The target is TraM, a transcriptional repressor from Brucella intermedia; the sequence shown may be one domain of it.

Target sequence: MGREDLESLAVDALVEHRKLAAKAEALFGDLPEEQRNGSSPGGPAYLGYVKAMIAMHAQMTALSSLLGVLGYVPAVPEP

The starting binder is an antibody Fv, a heavy-chain variable domain (H:) paired with a light-chain one (L:).

Starting design: VH: EVQLVQSGAELKKPGESLKISCKASGYNFTGEFMVWVRQMPGEGLEWMGSIFPILSFTRYSLSFEGRVTFSVDKSTTTAYLQWSSLKVSDSAIYYCARHILRPGPDSRLDPWGQGTLVTVSS VL: DIVMTQSPSSLSASVGDRVTITCRASQSIGGYLNWYQQKPGKAPKVLIYAARSLESGIPSRFSGSGSGSHFTLTISSLQPEDFATYYCQETYLIFLLTFGQGTKVEIK

Structure prediction before any mutation:
């Protein structure tokens, strides 16, 4: 795979990373206070947040691998 | 009030193991990242890595991968930083910090623990 | 990794002076930049997040500006309690955080 194609994959992954991070934080901010402060974790809203964190972590692993192969962090269109 | 309280200063010899702690209170410990930061004497701040306690997802910076281990005890809301074999070059102050994730650029490290001084000498 | 370079490495100034510290990123990071203050013997604390947003409880003499790859922290009227080291930090890649090397501010 050529460097231009690998860079394109890494740029797409960086954009996706930003989207997943934003989703996880939004879901955390929408949690009931007792779930945000840890006094009553669980339930559908909390599970939704944890699923978003899992998705973000899995994608970060793939992104880290792409950046490791590419050898640098490419410039991302306007974050 | 959100607080991170770290274990006390350590005086160790090269080759010894060490486990230092960061006790968290006042927030959802399992639902947010915990970050470890090293500050060598007279030097700046170095991100060592992060742990997400629910599933113990860890990320280590390349400089620290294989050198340290992050872990958590969810029942005591305590994070740990551990060395299997200390070097003199591990002498530093070590901080834990809560990583607040927010949409866009609003994420930051707040609060920080008070730091744990680790001195490794022959 | 994104490299963060601060300047100057240190400075001396008098009480009442306007102080400006710069931070450059090796690539554009938009507004994904924080500023921390660390006083001797103390843990760092956040001053500015998102390049320009003042953290709650921080005096208004502190301000941040910039976007892209060039950022500044300004102290409009230096006070004796502002003797500290200041760090910028990129938050663009939340799994690979990078700090600038720090700027030490000494009060004359």

Residues are counted sequentially along each chain, not by an antibody numbering scheme. Binder residues carry the prefix H: or L:, and residues without a prefix belong to the target. All structures and all effects on binding were computed, never measured, so whether any of these designs really binds is unknown.

The starting design sat across two target helices, one running through Leu14 to Phe28 and the other through Tyr46 to Ser64, and also reached the short stretch around Gln35 to Gly38 and the tail from Val73 onward. The heavy chain covered the middle. H:Asn28 bonded to Gln35 and Arg36, while H:Phe33, H:Phe52, H:Ile54, H:Leu55 and H:Phe57 lay along the greasy face of the second helix. H:Arg102, in the third heavy-chain loop (CDR-H3), formed a salt bridge with Glu25. The light chain held the other end, with L:Tyr32 and L:Tyr92 at Arg18, and L:Leu93, L:Ile94 and L:Phe95 among Leu14, His17, Met60 and Leu63.

## Mutant 1: H:Gly104→Arg

This change put a long, positively charged side chain in CDR-H3, where H:Gly104 had made a hydrogen bond from its backbone to Arg18. It was predicted to impair binding, and the current lead stayed as it was. The new H:Arg104 lay against Arg18, and its backbone bonded to Glu25 instead. The likely problem is two positive charges held close together.

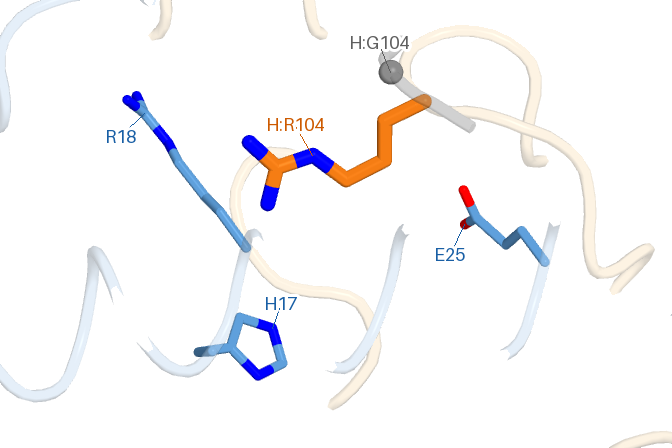
H:Gly104→Arg, with the old side chain in gray, the new one in orange, and target residues His17, Arg18 and Glu25 in blue. Here and below, any dashes link polar atoms that lie close in one sampled model; only those that persist from model to model count as bonds in the text.

## Mutant 2: H:Phe57→Tyr/H:Pro103→His

Two changes came together. H:Phe57, in CDR-H2, packed on Ile54 and His57; H:Pro103, in CDR-H3, packed on Glu25. The pair was disfavored by the calculation, and neither change was kept. H:Tyr57 held on to His57 but lost Ile54. H:His103 gained contact with Ala22 and hydrogen bonds to Glu25, while the backbone bond from H:Gly104 to Arg18 disappeared. The result alone cannot say which change did the harm.

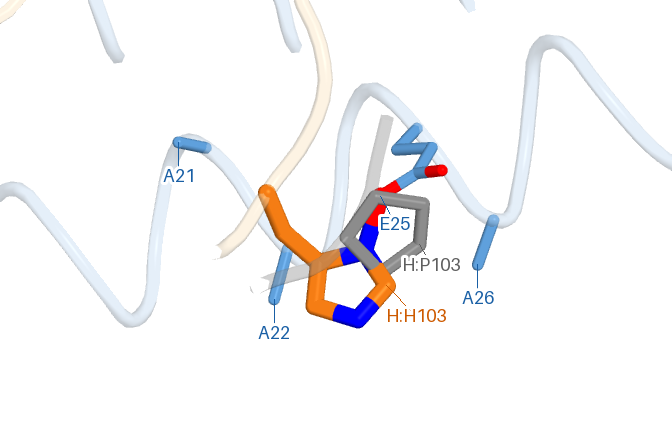
H:Pro103→His, near target residues Ala21, Ala22, Glu25 and Ala26.

## Mutant 3: H:Phe57→Tyr

Here the CDR-H2 change was made by itself, again replacing the phenylalanine that packed on Ile54 and His57. Binding was predicted to be impaired severely, and the current lead was retained. The calculation found no placement of this mutant reliable enough for its contacts to be read. Tyrosine differs from phenylalanine only by a hydroxyl group, so one plausible reason is that a polar group sits poorly beside the greasy Ile54.

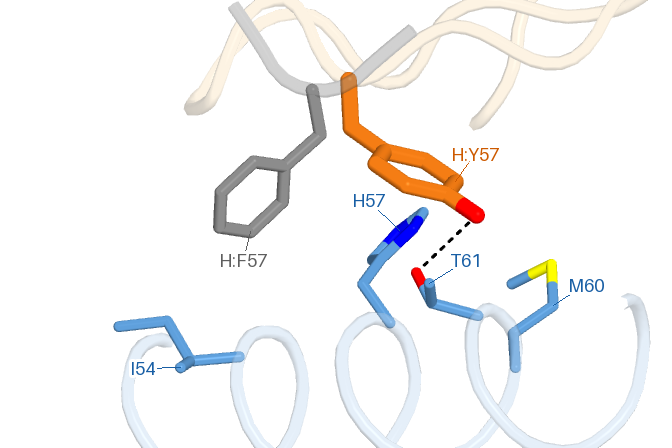
H:Phe57→Tyr, near target residues Ile54, His57, Met60 and Thr61.

## Mutant 4: H:Phe33→Leu

H:Phe33, in CDR-H1, packed on Met53 and Met56 of the second helix. Leucine is also greasy, but smaller and not aromatic. The calculation saw no real difference, so the change was not carried forward. H:Leu33 still touched Met53 but no longer Met56, and H:Thr30 lost its hydrogen bond to Tyr46. Keeping a greasy side chain against Met53 was probably enough to hold the prediction level.

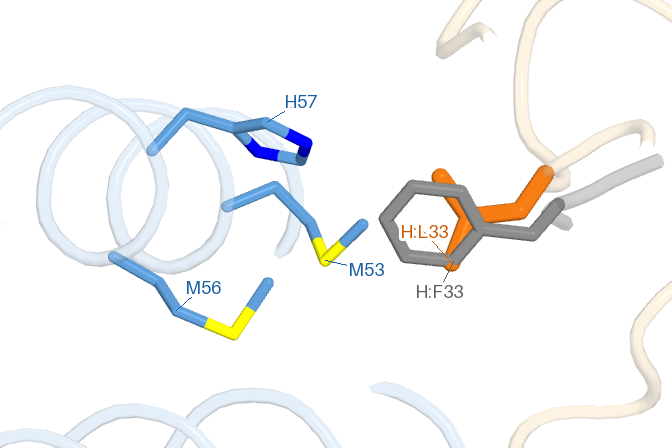
H:Phe33→Leu, near target residues Met53, Met56 and His57.

## Mutant 5: H:Glu32→Gln

This change removed a negative charge in CDR-H1 while keeping the side chain nearly the same size. H:Glu32 had packed on Phe28, near the end of the first helix. The mutant was predicted to impair binding, and H:Glu32 stayed. H:Gln32 made only slight contact with Phe28, and, farther off, H:Arg59 lost its packing on Met60 and Thr61. The weaker hold on Phe28 may be part of the reason, though the contacts don't show why so small a change mattered.

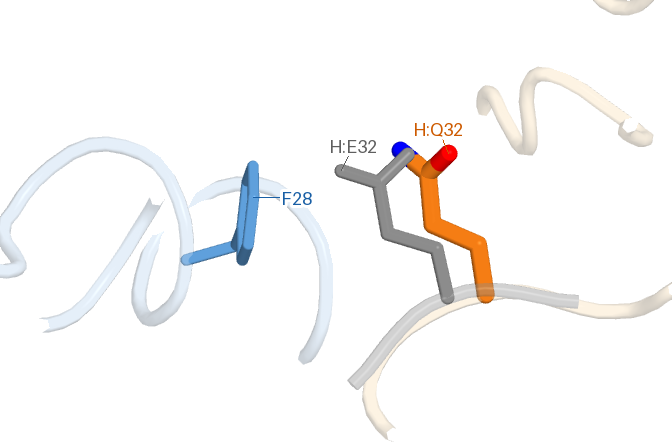
H:Glu32→Gln, near target residue Phe28.

## Mutant 6: H:Leu101→Phe

H:Leu101, in CDR-H3, packed on Glu25 and Met53, between the two helices. Phenylalanine is bulkier and aromatic. The prediction came out level with the current lead, which was left unchanged. H:Phe101 reached more of the target, adding Ala21, Ala24 and Met56, but the whole binder shifted. L:Tyr92 gained contacts along the tail, whereas H:Arg59 lost its packing on Met60 and Thr61. Gains in one place were probably offset by losses in another.

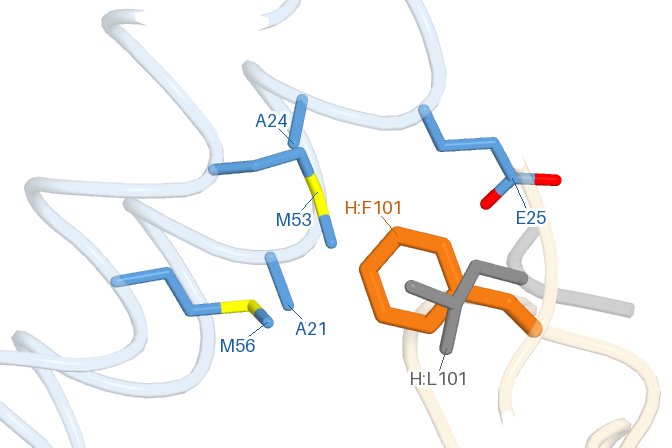
H:Leu101→Phe, near target residues Ala21, Ala24, Glu25, Met53 and Met56.

## Mutant 7: H:Asn28→Tyr

H:Asn28, in CDR-H1, was a busy residue: its side chain bonded to the backbone of Gln35, its backbone bonded to that of Arg36, and it packed on Arg36, Asn37 and Gly38. Replacing it with tyrosine was disfavored by the calculation, and the asparagine was kept. H:Tyr28 gained packing on Phe28 and Tyr46 and a hydrogen bond to Tyr46, but both bonds to Gln35 and Arg36 were gone. The extra aromatic surface probably did not make up for them.

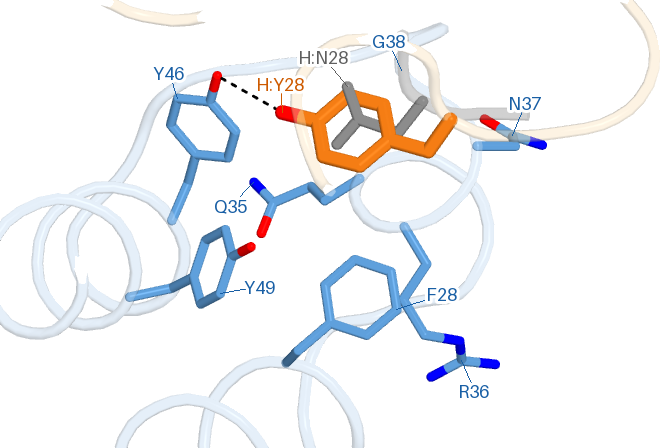
H:Asn28→Tyr, near target residues Phe28, Gln35, Arg36, Asn37, Gly38, Tyr46 and Tyr49.

## Mutant 8: L:Ile29→Phe

L:Ile29 sits in CDR-L1 and had no steady contact with the target. The change made this greasy side chain larger and aromatic. It was predicted to impair binding and was dropped. L:Phe29 did not touch the target either; the one recorded difference was that L:Tyr32, in the same loop, lost its packing on Pro79. The contacts explain little here, though a bulkier side chain may have disturbed the loop from within.

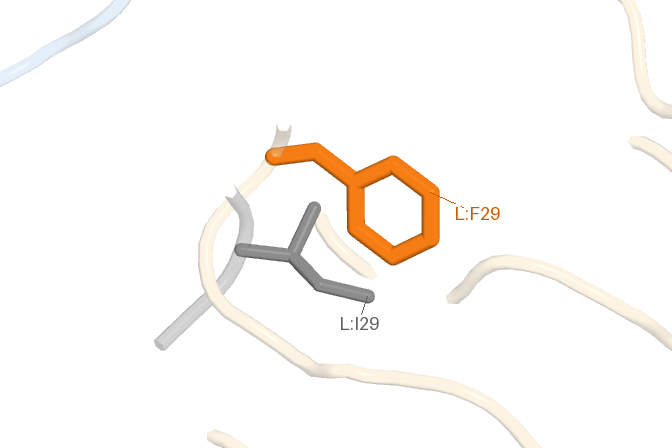
L:Ile29→Phe, with no target residue close enough to be drawn.

## Mutant 9: H:Pro105→Gly

H:Pro105, in CDR-H3, also had no steady contact with the target. The change replaced the most rigid residue with the most flexible one. It was predicted to improve binding, and H:Gly105 was carried forward into a new current lead. Glycine itself touched nothing, but its neighbors moved: H:Arg102 packed on Phe28 and H:Pro103 on Gly29. The bonds from H:Thr30 to Tyr46 and from H:Gly104 to Arg18 were lost. A more flexible loop may have settled better against the target.

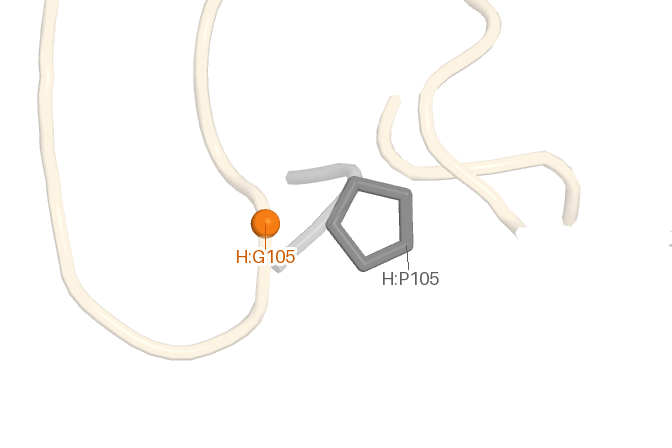
H:Pro105→Gly, with no target residue close enough to be drawn.

## Mutant 10: L:Ile94→Pro

In the current lead, L:Ile94 of CDR-L3 made a backbone hydrogen bond to His17 and packed on His17, Ala21 and Met56. Proline is still greasy, but its ring restricts the backbone. The calculation strongly disfavored this mutant, and L:Ile94 stayed. L:Pro94 packed on His17, Met60 and Leu63, without the backbone bond. H:Arg102 regained its salt bridge with Glu25, yet H:Glu32 lost Phe28. The missing backbone bond is the likeliest reason for so large a drop.

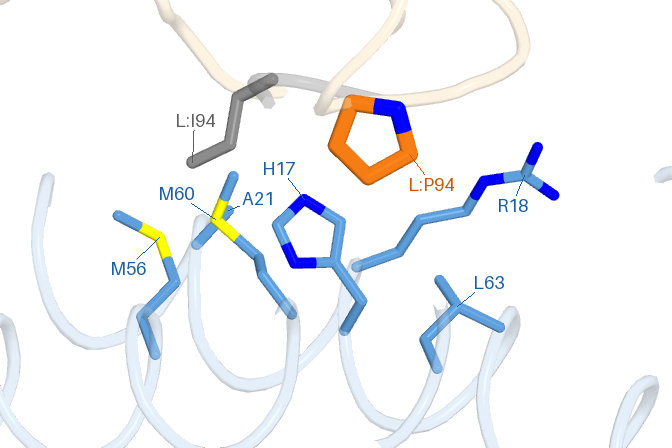
L:Ile94→Pro, near target residues His17, Arg18, Ala21, Met56, Met60 and Leu63.

## Mutant 11: H:Ile54→Leu/L:Leu93→Ile

These two changes swapped leucine and isoleucine, which are equal in size and greasiness but branch differently. H:Ile54, in CDR-H2, packed on Val50; L:Leu93, in CDR-L3, packed on Val73 in the tail. Together they were predicted to improve binding, and both entered the current lead. H:Leu54 kept its contact with Val50, while L:Ile93 touched Leu14 as well as Val73. A better fit of shape is a reasonable guess, but the two were never tried apart, so neither can claim the gain.

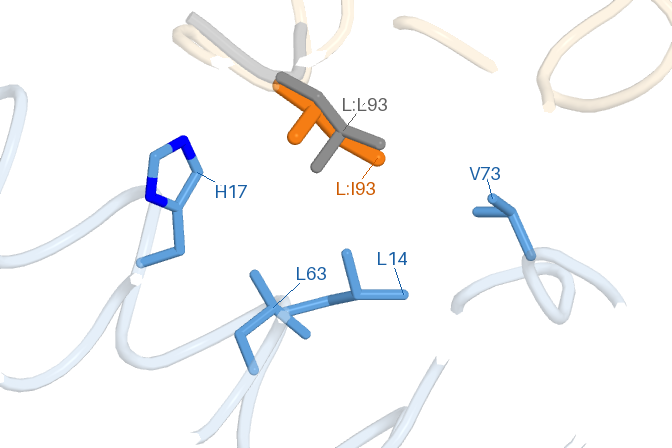
L:Leu93→Ile, near target residues Leu14, His17, Leu63 and Val73.

## Mutant 12: H:Pro103→Gln

H:Pro103 packed on Glu25. Glutamine is longer, polar and uncharged. This mutant was predicted to bind about as well as the current lead, which kept its proline. H:Gln103 still packed on Glu25 and added Ala26. With the old contact intact and only a small one gained, a level result is unsurprising.

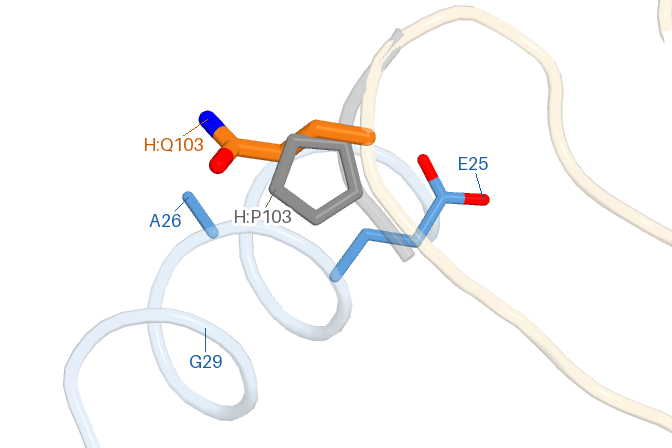
H:Pro103→Gln, near target residues Glu25, Ala26 and Gly29.

## Mutant 13: H:Glu32→Thr/L:Tyr92→His

Two changes again came together, one on each chain. H:Glu32 packed on Phe28; L:Tyr92, in CDR-L3, packed on Arg18 and made a backbone hydrogen bond to it. The pair was predicted to impair binding badly, and neither was kept. H:Thr32 had no steady contact with the target, and L:His92 still packed on Arg18 but lost the backbone bond. Contacts went missing at both sites, so the blame cannot be divided from this mutant alone.

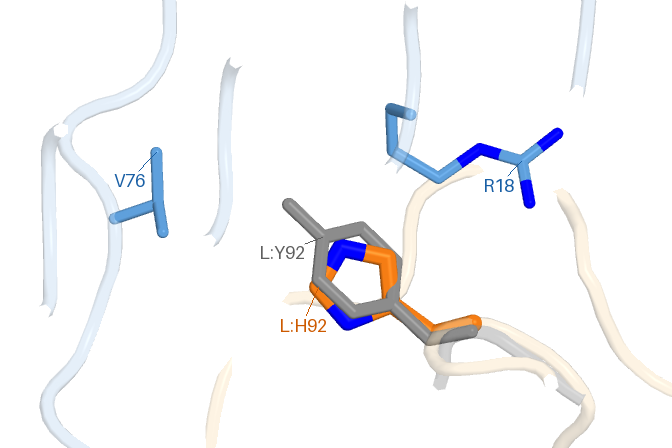
L:Tyr92→His, near target residues Arg18 and Val76.

## Mutant 14: H:Gly31→Leu

H:Gly31, in CDR-H1, had no side chain to offer, only a backbone hydrogen bond to Tyr49. Leucine added a greasy side chain at that spot. The change was favored by the calculation, and H:Leu31 joined the current lead. It kept the backbone bond and packed on Tyr46 and Tyr49. Next door, H:Asn28 gave up a hydrogen bond to Tyr46 but regained its backbone bond to Arg36. The new greasy contact with two aromatic rings probably accounts for much of the gain.

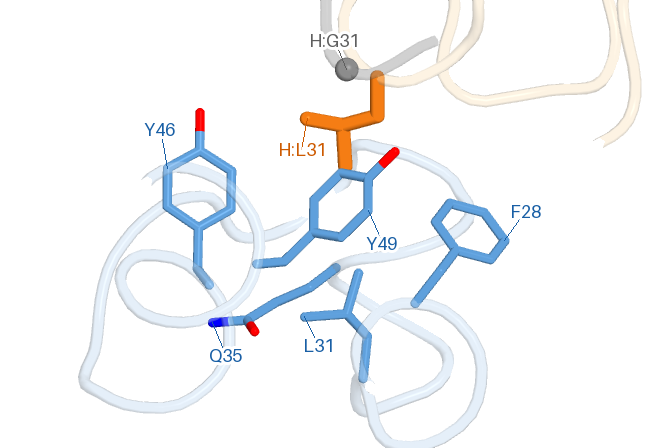
H:Gly31→Leu, near target residues Phe28, Leu31, Gln35, Tyr46 and Tyr49.

## Mutant 15: H:Leu101→Met

By now H:Leu101 only grazed Glu25. Methionine is also greasy, but longer and more flexible. The calculation rated the mutant level with the current lead, and leucine stayed. H:Met101 packed on both Glu25 and Met56, yet this extra contact brought no predicted benefit, and the contacts don't say why.

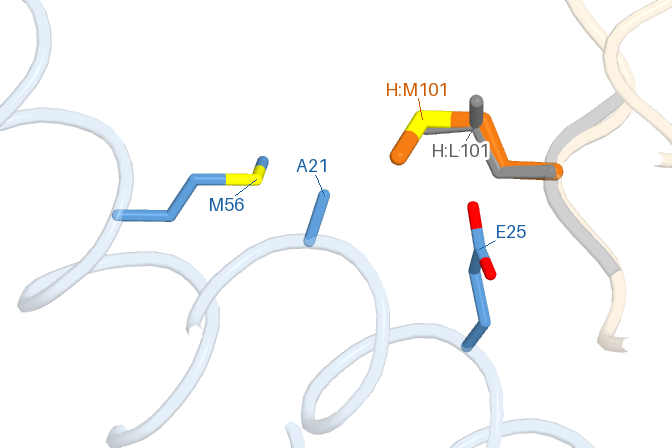
H:Leu101→Met, near target residues Ala21, Glu25 and Met56.

## Mutant 16: L:Tyr92→Phe

This change took only the hydroxyl group from L:Tyr92, which packed on Arg18 and bonded to it through its backbone. Predicted binding was essentially unchanged, so the tyrosine remained. L:Phe92 kept both contacts with Arg18 and added Val76. The hydroxyl group was probably not needed, since the ring and the backbone bond were both preserved.

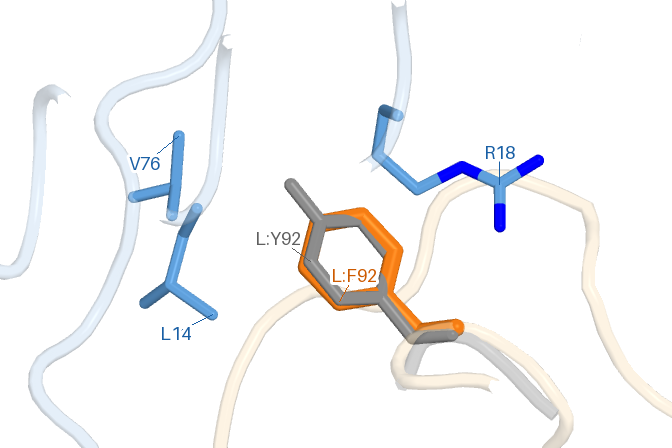
L:Tyr92→Phe, near target residues Leu14, Arg18 and Val76.

## Mutant 17: L:Glu55→Gln

L:Glu55, in CDR-L2, had no steady contact with the target, and the change removed its negative charge. The calculation registered no meaningful effect, and the current lead kept its glutamate. L:Gln55 made no steady contact either. A residue this far from the target probably has little influence through its charge.

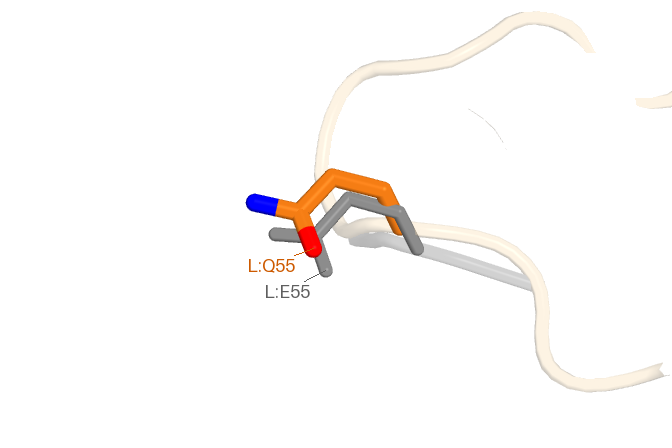
L:Glu55→Gln, with no target residue close enough to be drawn.

## Mutant 18: H:Leu101→Met/H:Pro103→Lys

This mutant paired the earlier methionine with a positively charged lysine in the same loop. H:Leu101 grazed Glu25, and H:Pro103 packed on it. Predicted binding again matched that of the current lead, and neither change was adopted. H:Met101 packed on Glu25 and Met56, while H:Lys103 packed on Ala26 instead of Glu25. Since methionine alone had also come out level, adding the lysine made no visible difference.

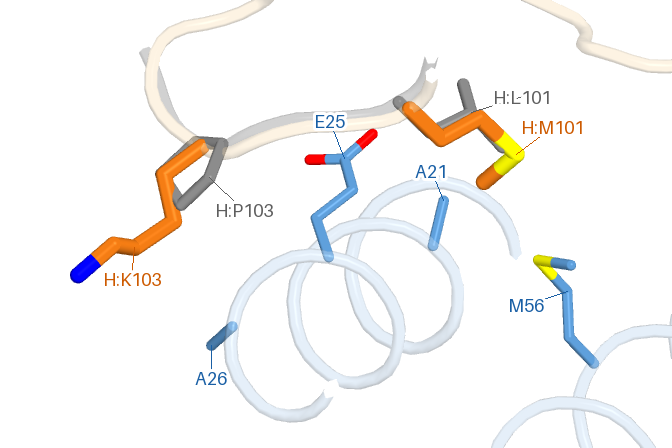
H:Leu101→Met and H:Pro103→Lys, near target residues Ala21, Glu25, Ala26 and Met56.

## The final design

The best design overall was mutant 14. It differed from the start by H:Gly31→Leu, H:Ile54→Leu, H:Pro105→Gly and L:Leu93→Ile, and its binding was predicted to be far better than that of the starting design.

Final design: VH: EVQLVQSGAELKKPGESLKISCKASGYNFTLEFMVWVRQMPGEGLEWMGSIFPLLSFTRYSLSFEGRVTFSVDKSTTTAYLQWSSLKVSDSAIYYCARHILRPGGDSRLDPWGQGTLVTVSS VL: DIVMTQSPSSLSASVGDRVTITCRASQSIGGYLNWYQQKPGKAPKVLIYAARSLESGIPSRFSGSGSGSHFTLTISSLQPEDFATYYCQETYIIFLLTFGQGTKVEIK

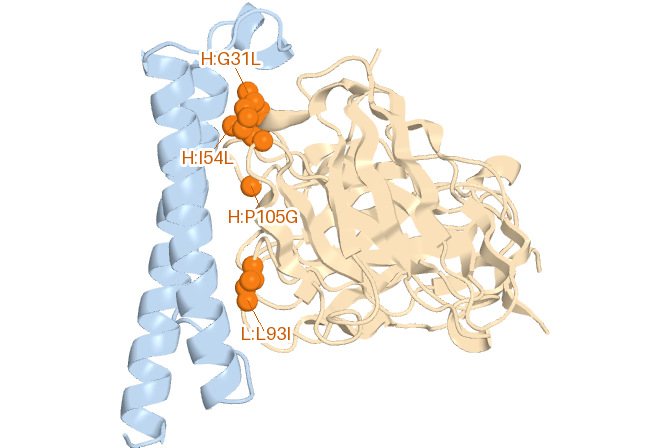
The whole final complex, with the target in pale blue, the binder in pale orange, and the side chains that differ from the start as orange spheres.

## What this target wants from a binder

The predictions favor a greasy heavy-chain surface along the second helix. At H:31, a leucine against Tyr46 and Tyr49 was favored over glycine. H:Phe57 should stay phenylalanine, since tyrosine alone was strongly disfavored beside Ile54 and His57. H:33 was more tolerant: leucine did as well as phenylalanine over Met53.

At the edge of this surface, two polar residues mattered. H:Asn28 is best kept for its bonds to Gln35 and Arg36. H:Glu32 is best kept against Phe28: glutamine was disfavored, and threonine appeared only in a pair that fared much worse.

In CDR-H3, the predictions favor glycine at H:105 and warn against a positive charge at H:104, close to Arg18. H:101 accepted leucine, phenylalanine or methionine. H:103 accepted proline or glutamine, and lysine alongside H:Met101; histidine was tried only together with the harmful H:Tyr57, so its own effect is unknown.

On the light chain, L:94 needs a residue that keeps the backbone bond to His17, which proline did not. L:92 suits an aromatic ring at Arg18, tyrosine or phenylalanine alike; histidine remains doubtful, having been tested only in a pair. Isoleucine at L:93, against Leu14 and Val73, was favored together with leucine at H:54, over Val50, but their shares are unknown. Positions away from the target still deserve care: enlarging L:Ile29 was disfavored, although L:Glu55 could lose its charge without consequence.

H:Arg59, L:Tyr32 and L:Phe95 also touch the target in the final model, but they were never varied, so their importance is untested.